# An antibody interface on a NifU family protein

The NifU family protein from Eubacteriales poses a problem of mixed chemistry. The site considered here combines a loop, a largely nonpolar helical surface and several charged side chains, so a binder has to cover hydrocarbon while leaving polar groups with partners or access to water. All structures and binding outcomes described here come from computation rather than measurement.

Target sequence: MTDKVSAVIERIRPLLQKEGKDLRLVDVNDQGIVLVRLEGDCKKCPVSAATLKLVVENLLTKEIEGINKVIGI

Starting antibody Fv: VH: EVQLVESGGGVVQPGRSLRLSCAASGFTFSDHFMHWVRQAPGRGLEWVAVIDFLGGSTHYVDSVKGRFTISRDNSKNTLYLQMNSLRAEDTAVYFCASSDSILGGYIDYWGQGTLVTVSS VL: DIQMTQSPSSLSASVGDRVTITCRASQSIGSYLNWYQQKPGKAPNLLIFAASSLQSGVPSRFSGSGSGTEFTLTISSLQPEDFAAYYCLQEQDLPLTFGQGTRLEIK

Computed backbone of the complex, before any changes:
């Protein structure tokens, strides 16, 4: 499960890196909860944890059985 | 210059439907998350719905789930809100708004709104 | 859902006054808080994003501070064009939620 989650995260990272941001997988637990961290320093780069989590959560739940929720720090 | 222009508002009876449109220009529409935000007369702002840049992911405030559908046509630079089973409490000015990043950003551009009135 | 409680609901002030508006979140939202100004009959305009970052073109008399659950918007010396409604918005989680607004009026 962690390997599949990591692969999905790696597909998103280039899009964030264009904006001076990055996304790091912190943990995946046995209840299908994925913890991610948004990283980067971007003075003009907008930040909305809500919409980023929406995209990541939708991709993970669509592609990986057993994923229930994405949370961020 | 960024522009968001809403249309399709009007006066309708409860239980009827309306479809709102928002024409976007001055930015790469397909790189932005799009939102609908509404404001009842004399009241505060209420977020209604969001759609991601390709239209794959959506989310709604609970009061409109099952009745409203947000959609987009990136070939026409247009955002839509299909509003079914309208209720008096849906009466509001509806604003189109955008987040200026392809993977999420804060809402920063707004249209001037279109008025929807639901009354008998 | 994250509830945003904004205070005061209305405020009367004079040109030149220092004004502070507060938002409290029902749970931690980190720094994912924006401030908007709305003049009558117009769309909102973004003032502050990420709790304290000033949007381009916004006068430096506006500032934001706070993190977690308590946030403030400060206008250091009120100008005639600042009489408007002000809203906070959290972008930590969906649904996005606004404070109920603060109407700033001429005394």

Heavy-chain residues carry the prefix H:, light-chain residues carry L:, and unprefixed residues belong to the target. Numbering is sequential along each chain. Each design is built on, and compared with, the best so far, called the reference.

## The helical face and the P46 loop

The first design substitutes F to S at position H:33, in CDR-H1, where the ring packs against T51 and V55. In a word, the predicted effect is neutral, and the reference stays. The serine only grazes T51, but H:V50 now meets L54, H:F53 meets V55, and H:S57 hydrogen-bonds to the L54 backbone. These contacts may compensate for the missing ring.

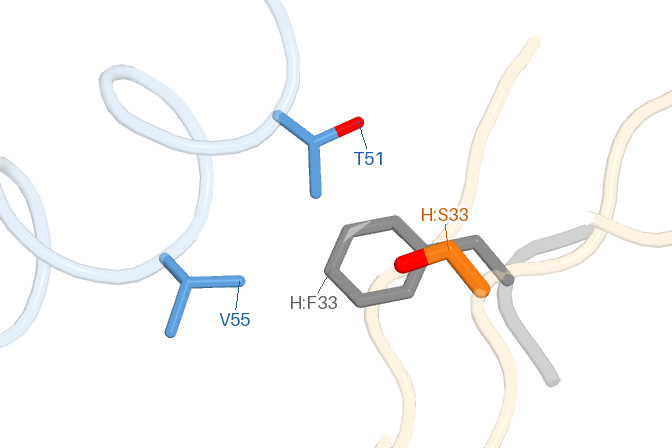
F to S at H:33 beside T51 and V55, with the old side chain gray, the new one orange and target residues blue. These views use one predicted model apiece and draw its polar contacts as dashes; the discussion ignores those that don't recur across predictions.

The next substitution is Y to I at position H:106, a CDR-H3 residue resting on P46. When it is introduced into the reference, predicted binding improves greatly, and it is carried forward. Isoleucine touches both P46 and V47, and the framework residue L:F49 also reaches P46. A compact aliphatic group probably lets this nonpolar stretch of loop settle closer to the antibody.

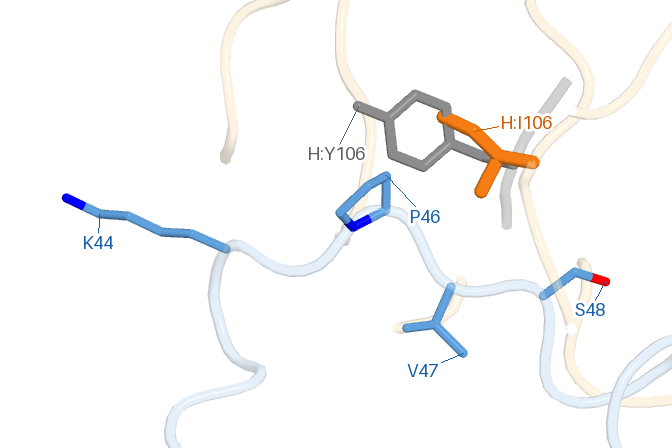
Y to I at H:106, with target residues K44, P46, V47 and S48.

## The light chain and the turn at S48

One design pairs G to P at position H:104 with E to Y at position L:91. The CDR-H3 glycine makes a backbone-to-backbone hydrogen bond with S48. The CDR-L3 glutamate packs against and hydrogen-bonds to S48, while its backbone bonds to those of A49 and A50. For predicted binding, the pair is strongly detrimental, and no reliable pose emerges. Proline lacks an amide hydrogen and tyrosine is bulky, so either could disturb this network.

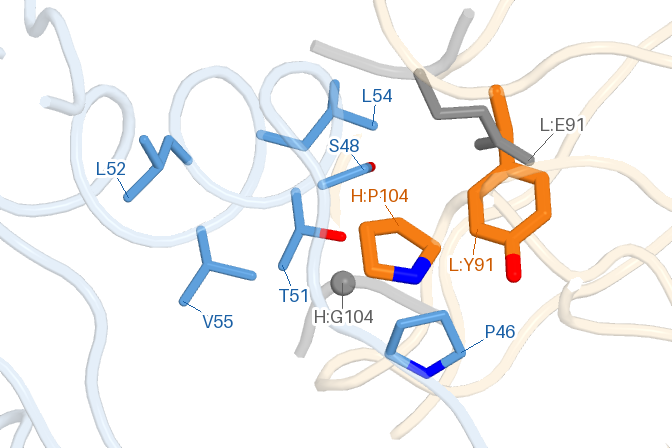
E to Y at L:91 and G to P at H:104, near P46, S48, T51 and L54.

In CDR-L1, Y to I at position L:32 replaces a ring touching L38, V47, A49 and I73. The predicted result is better, and this design becomes the reference. Isoleucine keeps only V47 and A49, while H:S101 gains a hydrogen bond to E19. The smaller residue may let the partners seat more comfortably despite touching less.

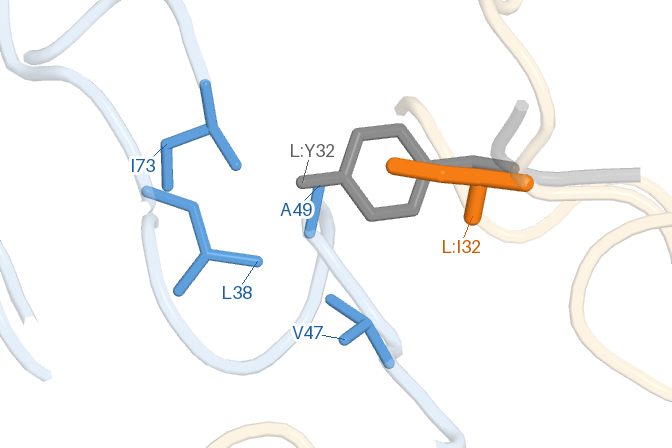
Y to I at L:32, with L38, V47, A49 and I73.

The substitution E to I at position L:91 alters only the glutamate that engages S48, A49 and A50. With it in the reference, predicted binding declines sharply. The complex cannot be modelled with confidence, plausibly because a branched hydrocarbon offers no partner to the S48 hydroxyl.

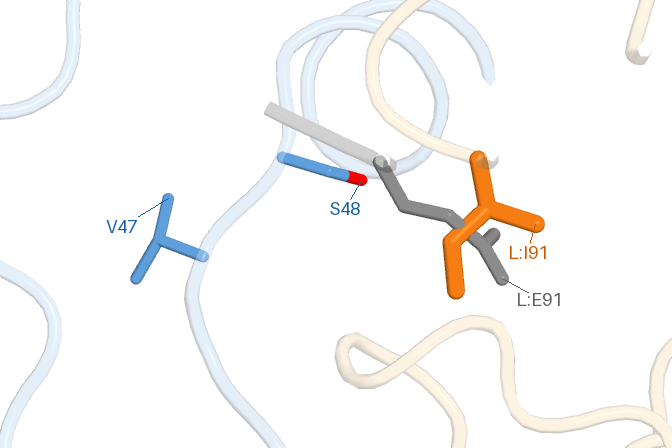
E to I at L:91, beside V47 and S48.

Another design combines E to Q at position L:91, opposite S48, with S to E at position L:53, a CDR-L2 residue that brushes K44. The combination is markedly detrimental to predicted binding. Glutamine preserves the glutamate's contacts, and L:E53 packs against K43. However, L:F49 trades C45 for K44, H:I106 leaves S48, and L:Q92 loses its bond to the G72 backbone. Either change in charge could be responsible.

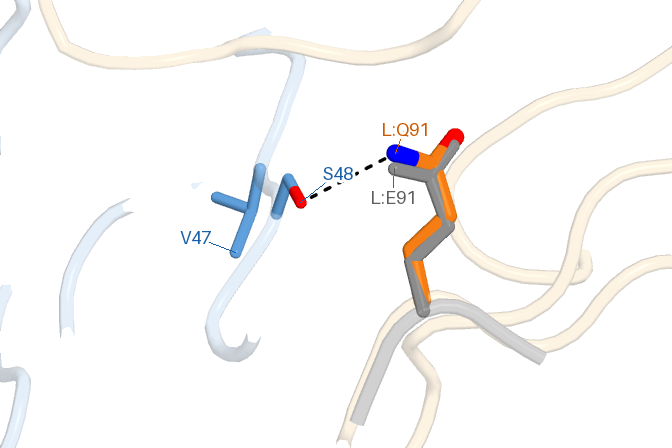
E to Q at L:91, beside V47 and S48.

## CDR-H3 and the surface between the helices

Within CDR-H3, I to S at position H:102 accompanies G to F at position H:104. The isoleucine has no stable target contact, and the glycine bonds to S48 through its backbone. The computed verdict is better, and both substitutions enter the reference.

H:F104 keeps the backbone bond and packs against L16, T51, L52 and V55, while H:S102 lightly touches E19, K21 and P46. The H:L103 backbone gains hydrogen bonds to E19 and K21, although the H:S101 bond to E19 and the packing of H:L103 on V55 and L:I32 on V47 are lost. Filling a nonpolar hollow and removing an idle hydrophobic group could both help; this design does not separate them.

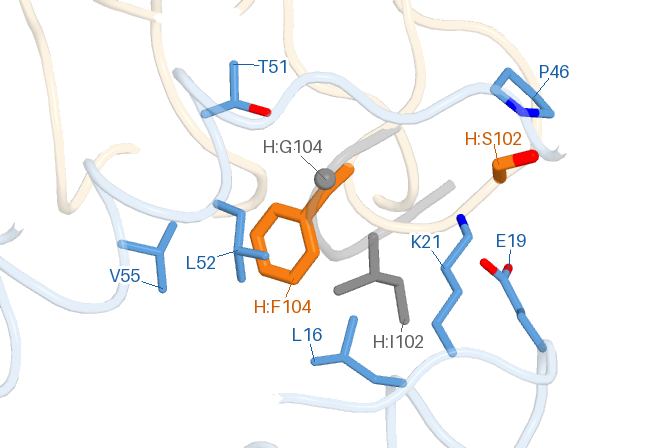
G to F at H:104 and I to S at H:102, with L16, E19, K21, P46, T51, L52 and V55.

The substitution F to I at position H:104 replaces the ring lying against L16, T51, L52 and V55. Once it is introduced, predicted binding falls steeply. Isoleucine barely reaches T51, and the pose shifts: H:F33 moves from T51 to L54, H:S57 loses its bond to N58, and H:D100 leaves P46. Hydrophobicity apparently does not suffice without the ring's reach and shape.

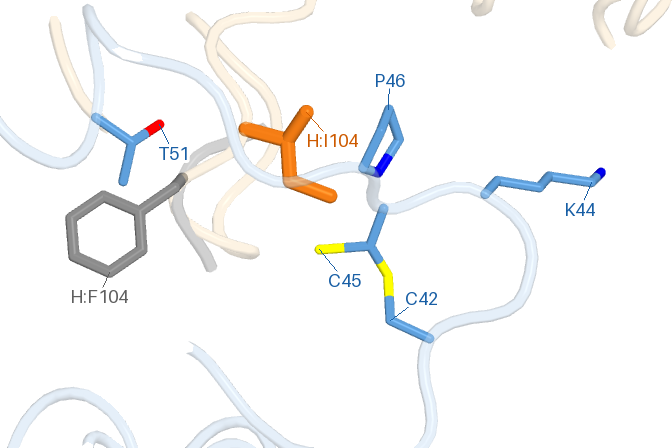
F to I at H:104, with the old binder laid onto the new pose near C42, K44, C45, P46 and T51.

Nearby, D to E at position H:100 lengthens a side chain that packs against P46. For binding, this is predicted to be highly detrimental. Glutamate finds no lasting contact, the pose shifts, and H:L103 loses its bonds to E19 and K21. Since the charge is unchanged, the extra length probably fits poorly.

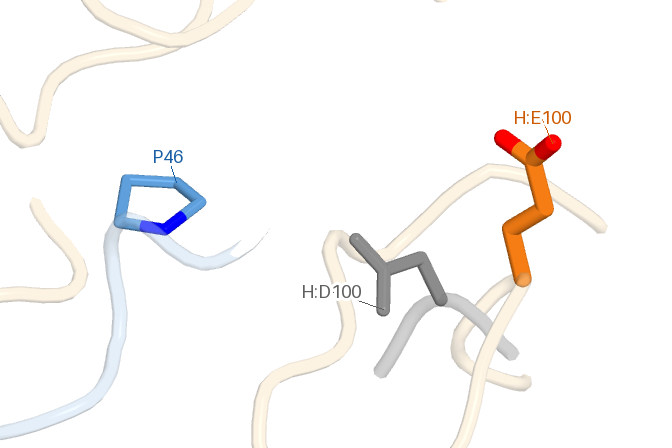
D to E at H:100, beside P46.

With F to Q at position H:104, an amide replaces the ring between L16 and L52. In short, the prediction is far worse. No dependable pose is found, consistent with the cost of placing a polar group among leucines.

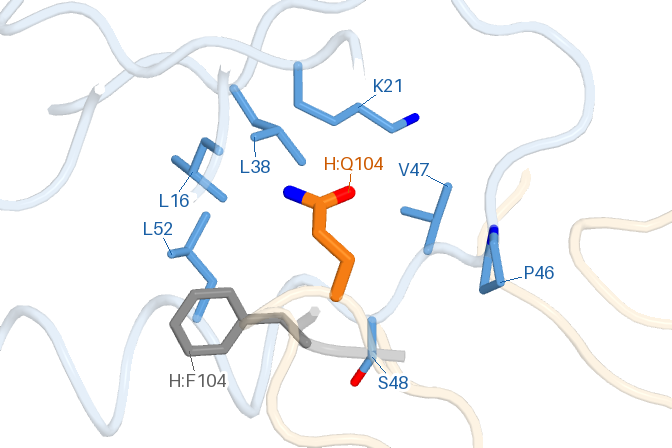
F to Q at H:104, near L16, K21, P46, S48 and L52.

The substitution G to L at position H:105 adds a side chain where glycine skims P46, S48 and T51. When it enters the reference, modelled binding weakens greatly. Leucine reaches A50 and L54, but in a displaced pose that loses the contacts of H:F33 with T51 and H:D100 with P46, and the H:S57 bond to N58. The original arrangement seems to have no room for it.

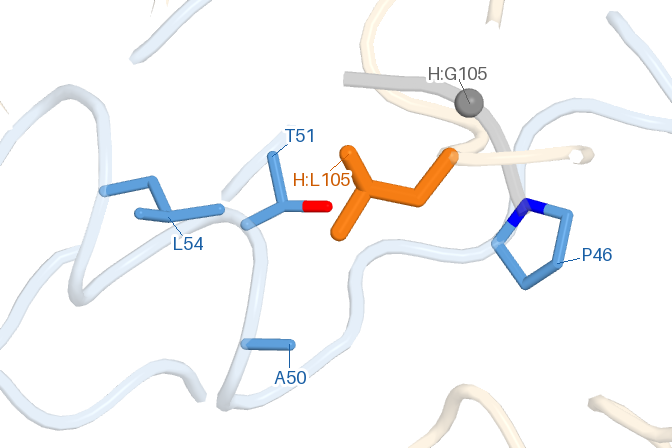
G to L at H:105, with P46, A50, T51 and L54.

Next, F to H at position H:104 puts a smaller, polar ring in place of the one covering L16, T51, L52 and V55. This is strongly detrimental to expected binding. Histidine retains L16 and the S48 backbone bond but meets K21 instead of the T51–V55 helix, and H:L103 exchanges its E19 and K21 bonds for one to T51. Aromatic character alone appears insufficient.

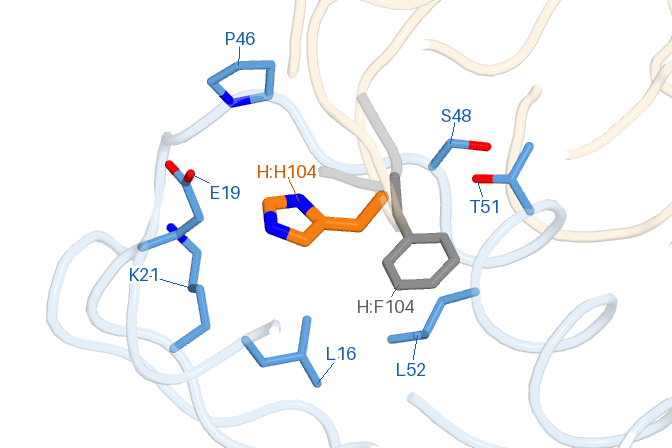
F to H at H:104, with L16, E19, K21, S48, T51 and L52.

The substitution F to K at position H:104 exchanges the same nonpolar packing group for a flexible cation. Summed up, the predicted outcome is much worse. Lysine only skirts E19, P46, V47 and S48, while H:D100 loses P46 and H:L103 loses its E19 and K21 bonds. The charge probably keeps it out of the hollow.

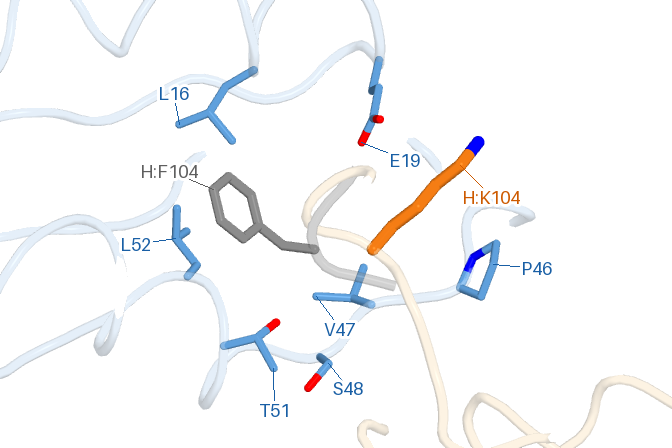
F to K at H:104, near L16, E19, P46, V47 and S48.

## Polar contacts at E19 and S48

One design joins S to T at position H:101, which lightly touches E19, with E to S at position L:91, the partner of S48. When both are introduced, predicted binding drops sharply, and no trustworthy pose results. Serine may be too short to replace glutamate, but threonine's added branch could also disturb CDR-H3.

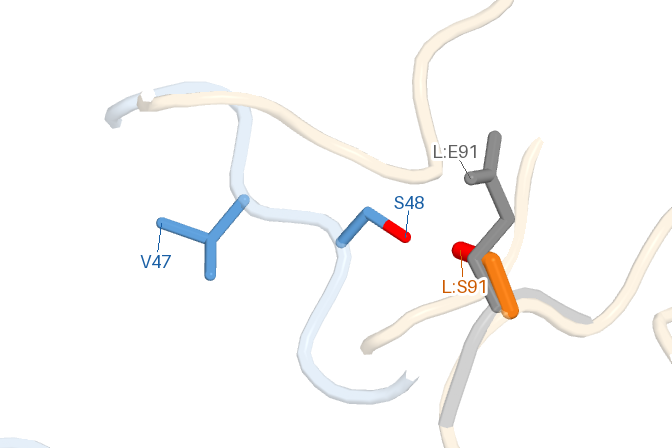
E to S at L:91 beside V47 and S48, with the variant laid onto the earlier design's pose.

On its own, E to D at position L:91 shortens the acidic residue that engages S48, A49 and A50. For predicted binding, it is severely detrimental. Aspartate keeps these contacts, and the only evident loss is the H:L103 bond to K21. The contacts do not explain so large a decline, though a shorter reach may strain the geometry.

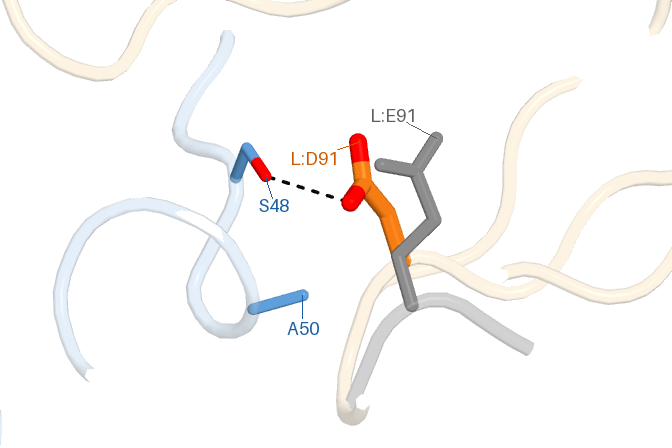
E to D at L:91, with S48 and A50.

## What the target asks of a binder

The best design carries Y to I at positions H:106 and L:32, I to S at position H:102, and G to F at position H:104. It is predicted to bind far better than the start, with a confidently modelled interface.

Its sequences are: VH: EVQLVESGGGVVQPGRSLRLSCAASGFTFSDHFMHWVRQAPGRGLEWVAVIDFLGGSTHYVDSVKGRFTISRDNSKNTLYLQMNSLRAEDTAVYFCASSDSSLFGIIDYWGQGTLVTVSS VL: DIQMTQSPSSLSASVGDRVTITCRASQSIGSILNWYQQKPGKAPNLLIFAASSLQSGVPSRFSGSGSGTEFTLTISSLQPEDFAAYYCLQEQDLPLTFGQGTRLEIK

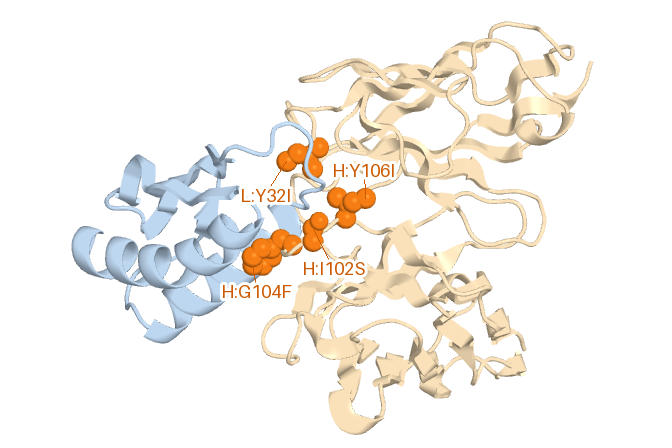
The final complex, with the target pale blue, the binder pale orange and side chains that differ from the start as orange spheres.

The predictions favor a large, nonpolar ring at H:104 against L16, T51, L52 and V55, with serine at H:102 as its untested-alone companion. They favor isoleucine over tyrosine at H:106 and L:32, along the P46–A49 stretch. Glutamate is preferred at L:91 for S48, aspartate at H:100 beside P46, and glycine at H:105.

Other modelled supports were never substituted: H:L103 against L15 and L16, H:S57 bonding to N58, L:Q92 bonding to A50, the L:D93 salt bridge with K53, and L:L94 against A50 and L54. H:33, by contrast, tolerates serine in the starting design.

The predictions argue against polar, charged or branched aliphatic replacements for H:F104, bulk at H:105, and changes to the length of either acid at H:100 or L:91. At this site, shape appears to matter as much as chemical class.